# Minibinder variants against a Sphingobium acyltransferase

A tryptophan on a β-strand marks this site on an acyltransferase from Sphingobium, offering a broad aromatic surface to a 64-residue minibinder.

Target sequence: MRMGVAIRRFAIPGFVHSLYHLFAGRAIVSPRAELEWSRLLKIGRRSQISSFVKIKASEGPVRIGERTDIGCGVFIAGHSHGIVIGDDCLISPNVSIIGVNYRYDRADRLIREQGLQSGGPTSIGNNVWIGAGAVILDNSQIEDGAIIAPNAVVSGRVPAMSVMSGNPAKLVFTRR

Starting binder sequence: MRERPITIEFDPDSEEEKEGAKEIFKRMSAALNQHALDPDGKVPAELSFDAEEGRMDFKLKPKN

Predicted structure:
């Protein structure tokens, strides 16, 4: 058990990573997902990480709750303030959840020369449905039960039960 | 994965909300095809829109 598992894990990193998460009883992770190996990455029980998902958690914490489905091709970029995704969420394919942005507060400098920053934590509460292709910018707080329409671009606070659409995202109505 | 029933309610007496809800239903319905491309994902879905009752339903199901 000890030696055999270690050898196979080394030779087949994606497959071993998936087995590790399944063995630990935490989550189902596709061997085609690219998860940075980091103590800062937490994935709750019964959550599913689909193929071609990329999670960067070396620069800051990324926590995903329980029973949350992360769809194919989702990109999650953690940074110092962190990213939290709650329980029972549906993150549709090709969603980007961003914890970092370039600085641009100096007009006399090129944007790439102003470094990287996070405007604050990005959090997604419980029972949130984020539609395919949506972009969740840094310093976004999407509260419980919100629904983000496909291809919407979200920043700032999205109150609970809000249905948001567009770029920039705007309230369409509030669910009951 | 598991079945995901999602019900979205809006005000049936508000013409503005009904128009927004129709657009949301259209966008969400069309985008569900992207779940079908997910080798690990769930489709088909059962969909309904009821403007008179002010609700729309999305029921994502595991493939058979």
């Amino acid at each position: 058990m000890r030696m055999g598992v270690a050898i196979r894990r080394f030779a087949i990193p994606g497959f071993v990573h998936s087995l590790y998460h399944l063995f630990a009883g935490r989550a189902i992770v596709s061997p085609r997902a690219e998860l940075e190996w980091s103590r800062l990455l937490k994935i709750g029980r019964r959550s599913q990480i689909s193929s071609f998902v990329k999670i960067k958690a070396s620069e800051g914490p990324v926590r995903i709750g329980e029973r949350t489905d992360i769809g194919c091709g989702v990109f999650i970029a953690g940074h110092s303030h962190g990213i939290v995704i709650g329980d029972d969420c549906l993150i549709s394919p090709n969603v980007s959840i961003i914890g970092v942005n370039y600085r641009y507060d100096r007009a006399d400098r090129l944007i790439r020369e102003q470094g990287l920053q996070s405007g604050g934590p990005t959090s997604i509460g419980n029972n949130v449905w984020i539609g395919a292709g949506a972009v969740i910018l840094d310093n976004s707080q999407i509260e419980d039960g919100a629904i983000i329409a496909p291809n919407a671009v979200v920043s700032g606070r999205v109150p609970a039960m809000s249905v948001m659409s567009g770029n920039p995202a705007k309230l369409v109505f509030t669910r009951r | 994965m598991r079945e995901r029933p999602i019900t979205i309610e809006f005000d049936p007496d508000s013409e503005e909300e009904k128009e927004g809800a129709k657009e949301i239903f259209k966008r969400m319905s069309a985008a569900l095809n992207q779940h079908a491309l997910d080798p690990d994902g769930k489709v088909p879905a059962e969909l309904s829109f009821d403007a008179e009752e002010g609700r729309m339903d999305f029921k994502l199901k595991p493939k058979n």

In the starting design, that tryptophan, target W129, meets binder I6, M28 and F58. All structures and mutation effects here are computed predictions, not measurements. Each variant is compared with the baseline, the best design so far, and its mutations carry forward only if it becomes the new baseline.

## 1. Position 42

K to Y at position 42, in the binder's second strand, is predicted to stabilize the complex, and this variant becomes the baseline. The lysine has no steady partner, whereas the tyrosine lies against target D69 and L90 and hydrogen-bonds to D69. Covering the nonpolar L90 side chain plausibly contributes to the gain.

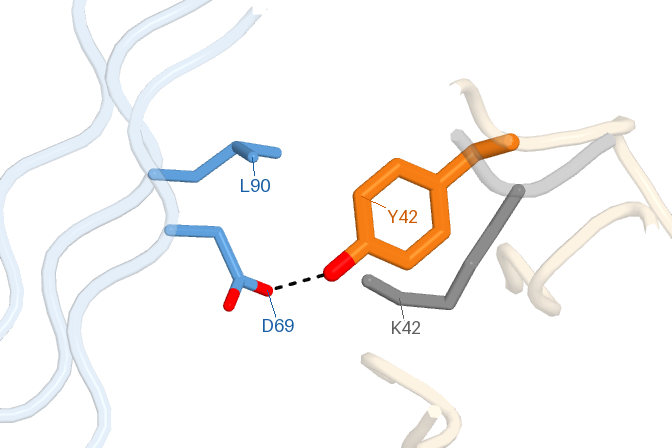
K to Y at position 42, with the old side chain gray, the new one orange, and target D69 and L90 blue. Throughout, dashed lines are the polar contacts of just the one model drawn; only those that persist from model to model count as bonds in the text.

## 2. Position 4

R to M at position 4, in the first strand, is predicted to destabilize the complex. The arginine forms a salt bridge with target D69, hydrogen-bonds to the backbone of R67, D88 and C89, and touches L90. Methionine keeps only the L90 contact, suggesting that arginine's charged, hydrogen-donating tip matters here.

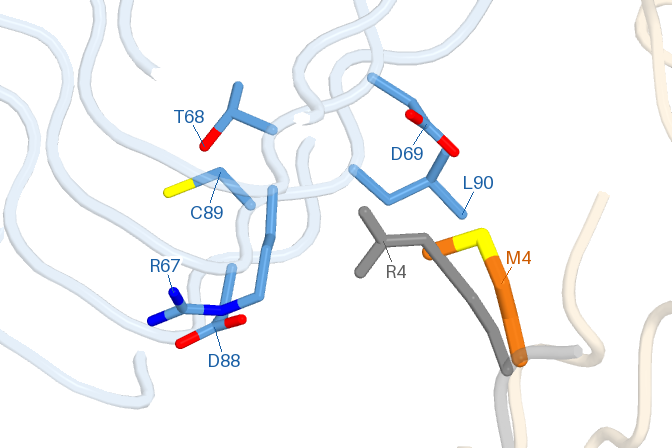
R to M at position 4, with target R67, D69, D88, C89 and L90.

## 3. Position 42

Y to L at position 42 leaves predicted stability about the same, so tyrosine stays. Leucine gives up the hydrogen bond to target D69 but still rests against L90. Nonpolar contact therefore seems more important at this position than the hydrogen bond.

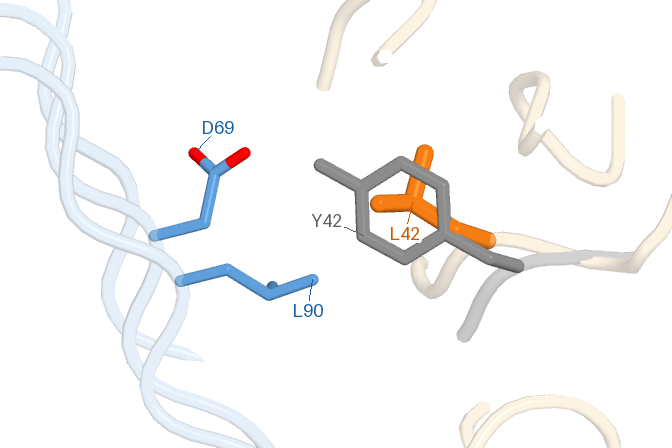
Y to L at position 42, beside target D69 and L90.

## 4. Position 38

The loop mutation D to M at position 38 is predicted to stabilize the complex and joins the baseline. Both side chains touch target C72, but a nonpolar methionine probably suits that neighbor better than a carboxylate, which is costly to shield from water. Nearby, binder H35 gains a hydrogen bond to target N94, and binder P39 reaches target F52.

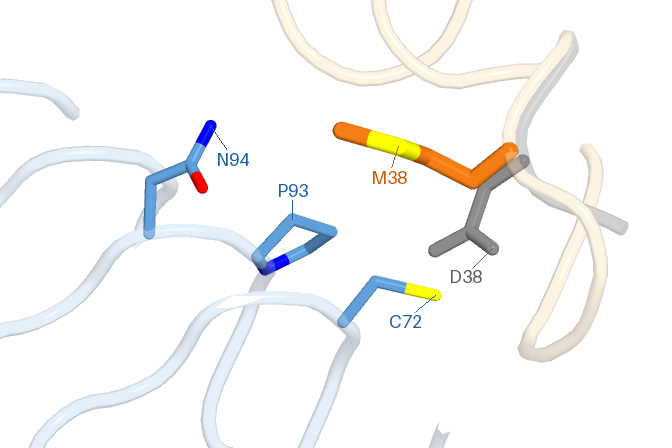
D to M at position 38, with target C72, P93 and N94.

## 5. Position 35

H to E at position 35, in the first helix, is predicted to destabilize the complex severely. Histidine sits against target P93 and A132 and hydrogen-bonds to N94. Glutamate keeps P93 and bonds to S92 instead, while binder P39 loses target F52. These changes may contribute, though they do not clearly account for so large a drop.

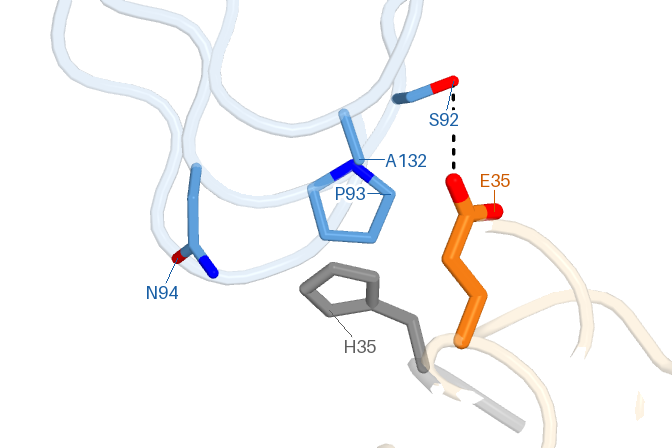
H to E at position 35, with target S92, P93, N94 and A132.

## 6. Positions 35 and 37

Together, H to E at position 35 and L to K at position 37 are predicted to stabilize the complex, and both enter the baseline. Binder E35 retains only the contact with target P93, and neither residue at helix position 37 engages the target steadily. Elsewhere, binder R2 trades a salt bridge with target D69 for one with D88.

K37 is the only difference from variant 5, so it reverses the outcome when E35 is present, although its effect alone is untested. The contacts do not explain the reversal.

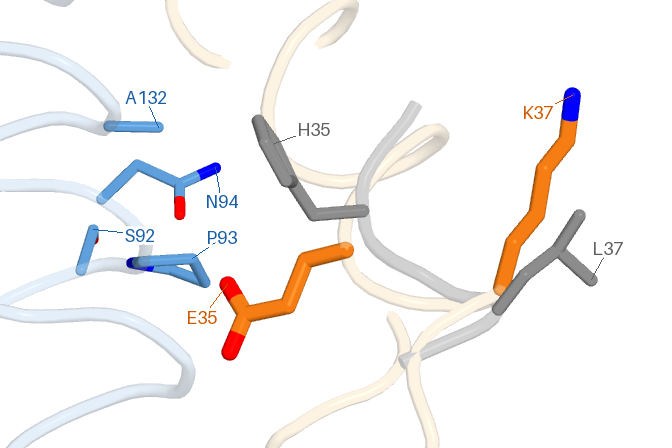
H to E at position 35 and L to K at position 37, with target S92, P93, N94 and A132.

## 7. Position 9

E to A at position 9, in the first strand, is predicted to be neutral. The main-chain hydrogen bond to target R176 persists, and alanine adds some contact with that residue. A bond between backbones needs no particular side chain, which may explain the tolerance.

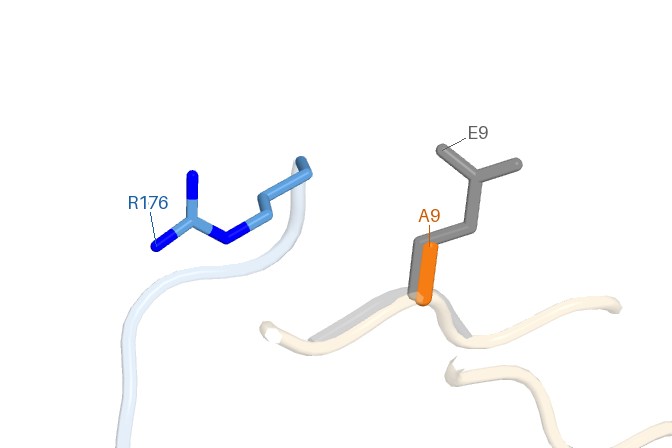
E to A at position 9, beside target R176.

## 8. Position 1

With M to S at position 1, predicted stability hardly moves. Methionine leans on target Q48, which the shorter serine only grazes. Binder R2 also loses its salt bridge to target D88 but escapes the like charge of R67, changes that may offset each other.

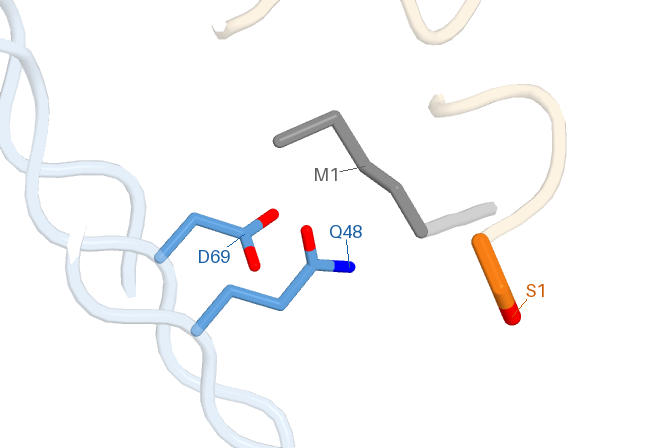
M to S at position 1, with target Q48 and D69.

## 9. Position 42

Y to D at position 42 is predicted to destabilize the complex. Aspartate loses the tyrosine's interactions with target D69 and scarcely reaches L90. Since leucine is tolerated here, the likely costs are lost nonpolar contact and a negative charge placed near D69.

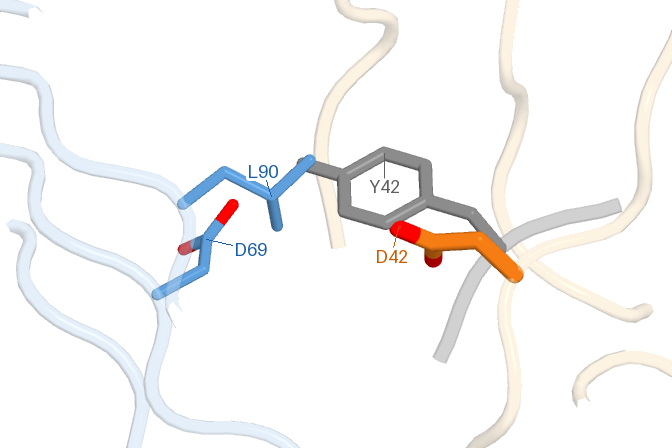
Y to D at position 42, with target D69 and L90.

## 10. Positions 38 and 59

Combining M to L at position 38 with K to V at position 59 makes little difference to predicted stability. Leucine meets target C72 and P93 just as methionine does, consistent with a general preference for nonpolar side chains there. Position 59, in the third strand, has no lasting target contact in either form.

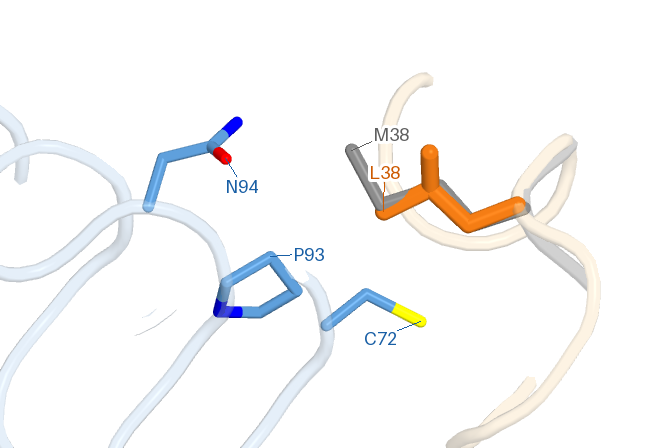
M to L at position 38, with target C72, P93 and N94.

## 11. Positions 2 and 4

R to N at position 2, paired with R to Y at position 4, is predicted to destabilize the complex. In the N-terminal loop, asparagine loses the salt bridge to target D88. Tyrosine only brushes target D88 and L90, giving up the D69 salt bridge and the backbone hydrogen bonds. Losing binder R4 fits the result of variant 2, but the effects of the two mutations cannot be separated.

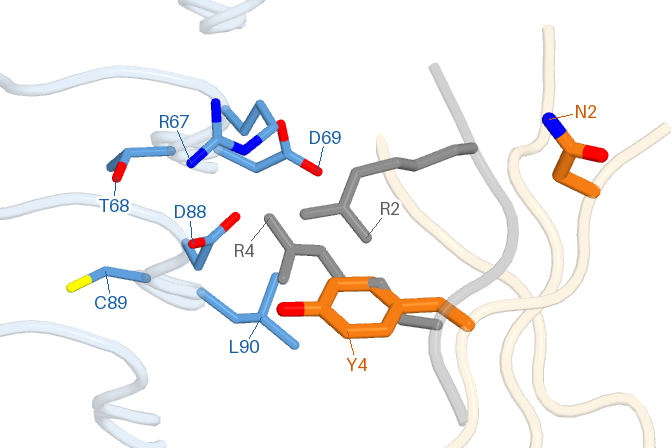
R to N at position 2 and R to Y at position 4, with target R67, D69, D88, C89 and L90.

## 12. Positions 12 and 21

A variant carrying P to W at position 12 and A to F at position 21 is predicted to destabilize the complex greatly. Loop residue 12 goes from skimming target R176 to contacting F173, while helix residue 21 keeps F173 and adds I147. The binder shifts on the target, and its R4 loses the hydrogen bond to the backbone of target C89. The added bulk may crowd the area around F173, though neither mutation is tested alone.

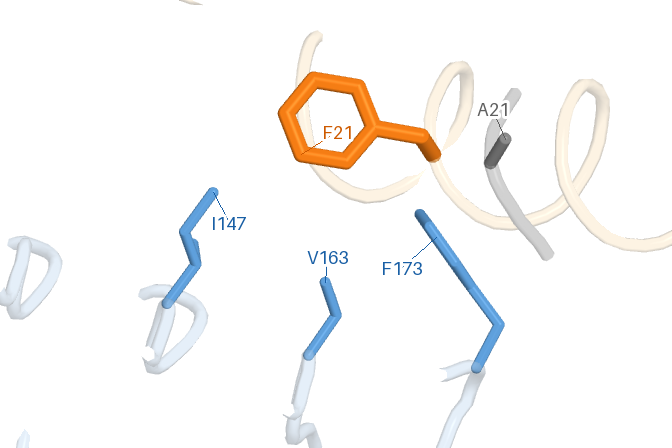
A to F at position 21, with target I147, V163 and F173.

## 13. Position 17

E to H at position 17, in the first helix, is predicted neither to stabilize nor to destabilize the complex appreciably. Both residues lie against target F173, so this contact appears not to need a negative charge.

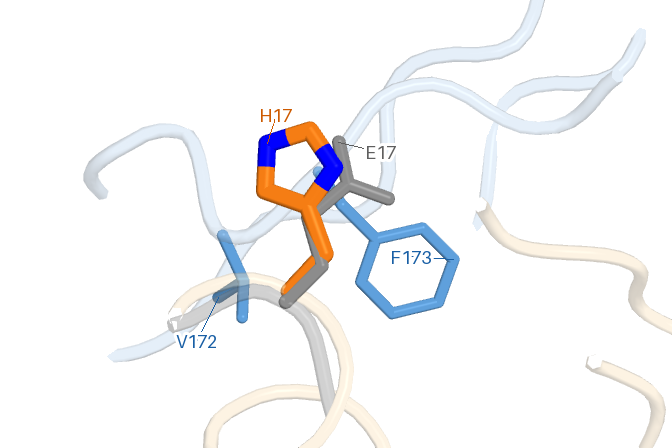
E to H at position 17, with target V172 and F173.

## 14. Positions 4 and 28

R to L at position 4 and M to V at position 28 are jointly predicted to destabilize the complex. Leucine makes none of arginine's polar interactions and only just reaches target L90. Valine, in the first helix, preserves the contacts with target W129 and P150. This pattern points toward position 4, although a cost from the smaller valine cannot be excluded.

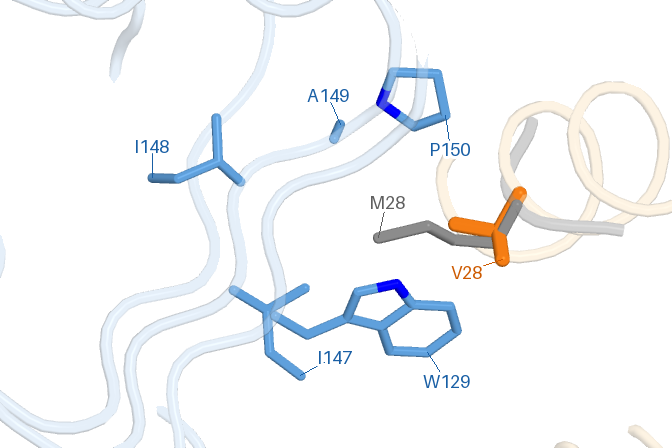
M to V at position 28, with target W129, I147, A149 and P150.

## 15. Position 17

Predicted stability holds steady with E to D at position 17. The shorter acid still reaches target F173, and binder I8 picks up a contact with target W129. Exact side-chain length seems unimportant here.

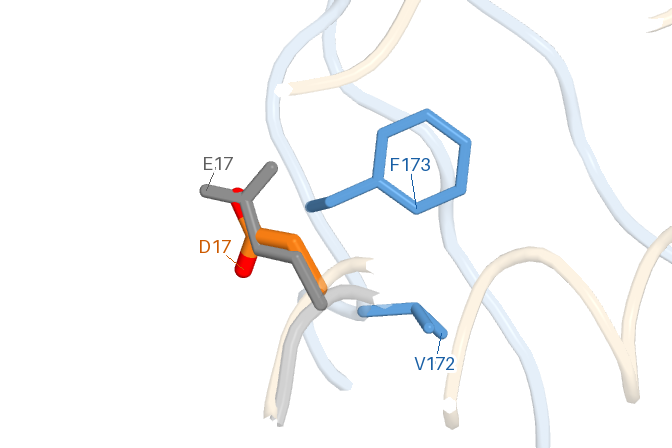
E to D at position 17, with target V172 and F173.

## 16. Position 27

R to Q at position 27, in the first helix, has no clear predicted effect on the complex. Glutamine rests on target P150 as arginine does, probably because both offer methylene groups to the proline ring.

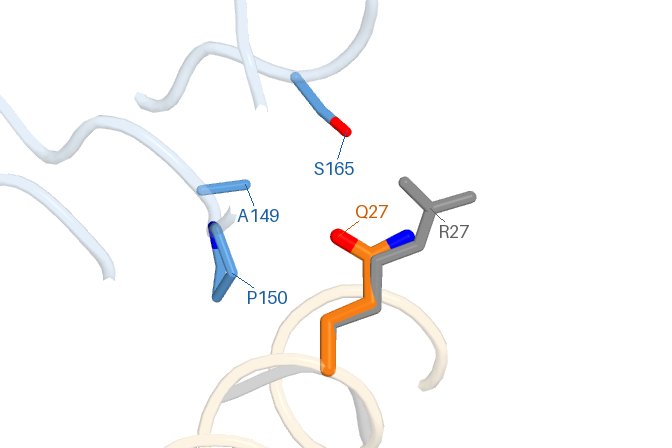
R to Q at position 27, with target A149, P150 and S165.

## 17. Position 9

After E to Q at position 9, the complex is predicted to be about as stable as before. The backbone hydrogen bond with target R176 survives removal of the charge, as it does with alanine.

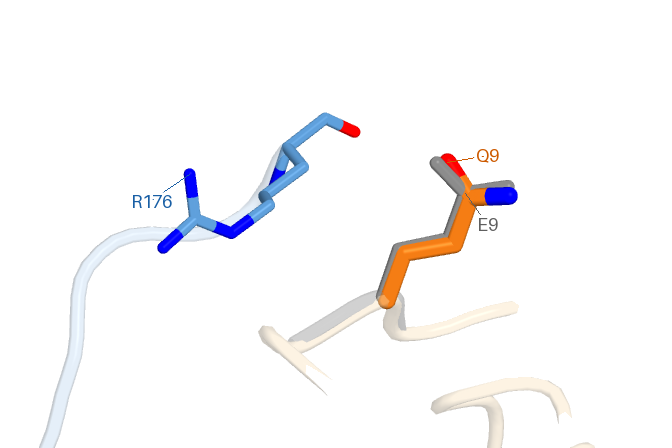
E to Q at position 9, beside target R176.

## 18. Position 10

F to Y at position 10, in a loop, is essentially neutral in the prediction. Either ring contacts target F173, so the added hydroxyl appears to be accommodated, even though binder A21 loses touch with F173.

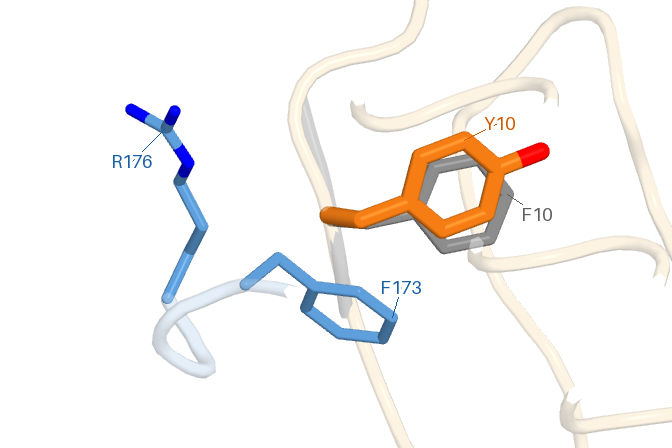
F to Y at position 10, with target F173 and R176.

## 19. Position 35

E to Q at position 35 leaves predicted stability roughly unchanged. The similarly shaped amide keeps the contact with target P93, suggesting that the baseline does not rely on a negative charge here.

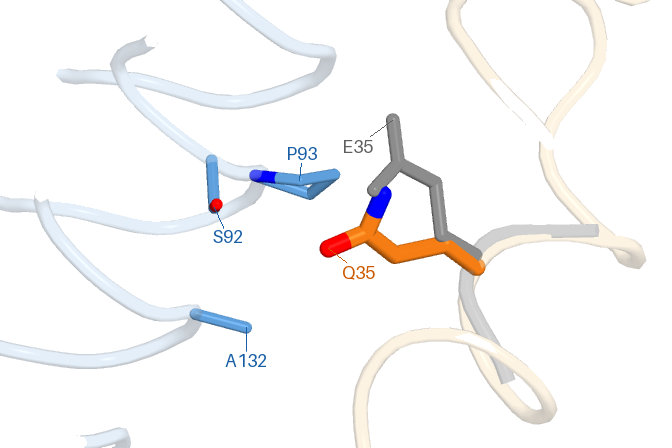
E to Q at position 35, with target S92, P93 and A132.

## The best design

Variant 6 is the best overall and is predicted to form a far more stable complex than the starting design. It carries H to E at position 35, L to K at position 37, D to M at position 38 and K to Y at position 42.

Final binder sequence: MRERPITIEFDPDSEEEKEGAKEIFKRMSAALNQEAKMPDGYVPAELSFDAEEGRMDFKLKPKN

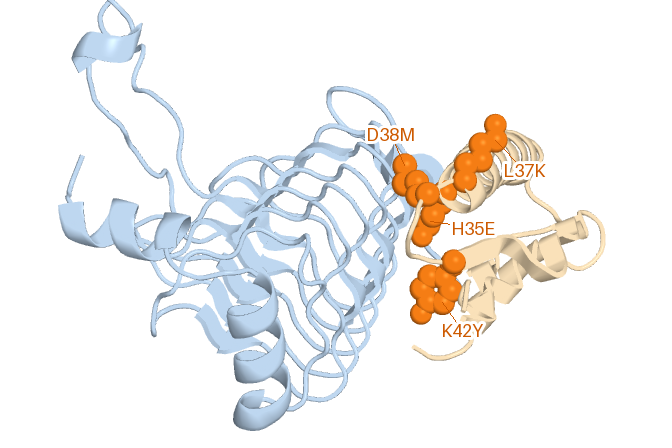
The whole final complex, with the target pale blue, the binder pale orange, and side chains that differ from the start as orange spheres.

## What this target wants from a binder

The predictions favor arginine at binder position 4, where it pairs with target D69 and bonds to the nearby backbone. They also favor substantial nonpolar surface at two positions: tyrosine or leucine at 42, against target L90, and methionine or leucine at 38, against target C72 and P93. Glutamate or glutamine serves at position 35 when lysine occupies 37.

The modelled hydrophobic interface places binder I6, M28, L32 and F58 around target W129, binder I8, F10 and A21 around target F173, and binder I24 against target V163 and V172. Most of these positions are not tested individually. Binder positions 7 and 9 add backbone hydrogen bonds, and positions 1, 9, 10, 17 and 27 tolerate the substitutions tried.

The predictions argue against replacing binder R4, placing aspartate at 38 or 42, introducing E35 without K37, and putting large aromatic residues at 12 and 21 together.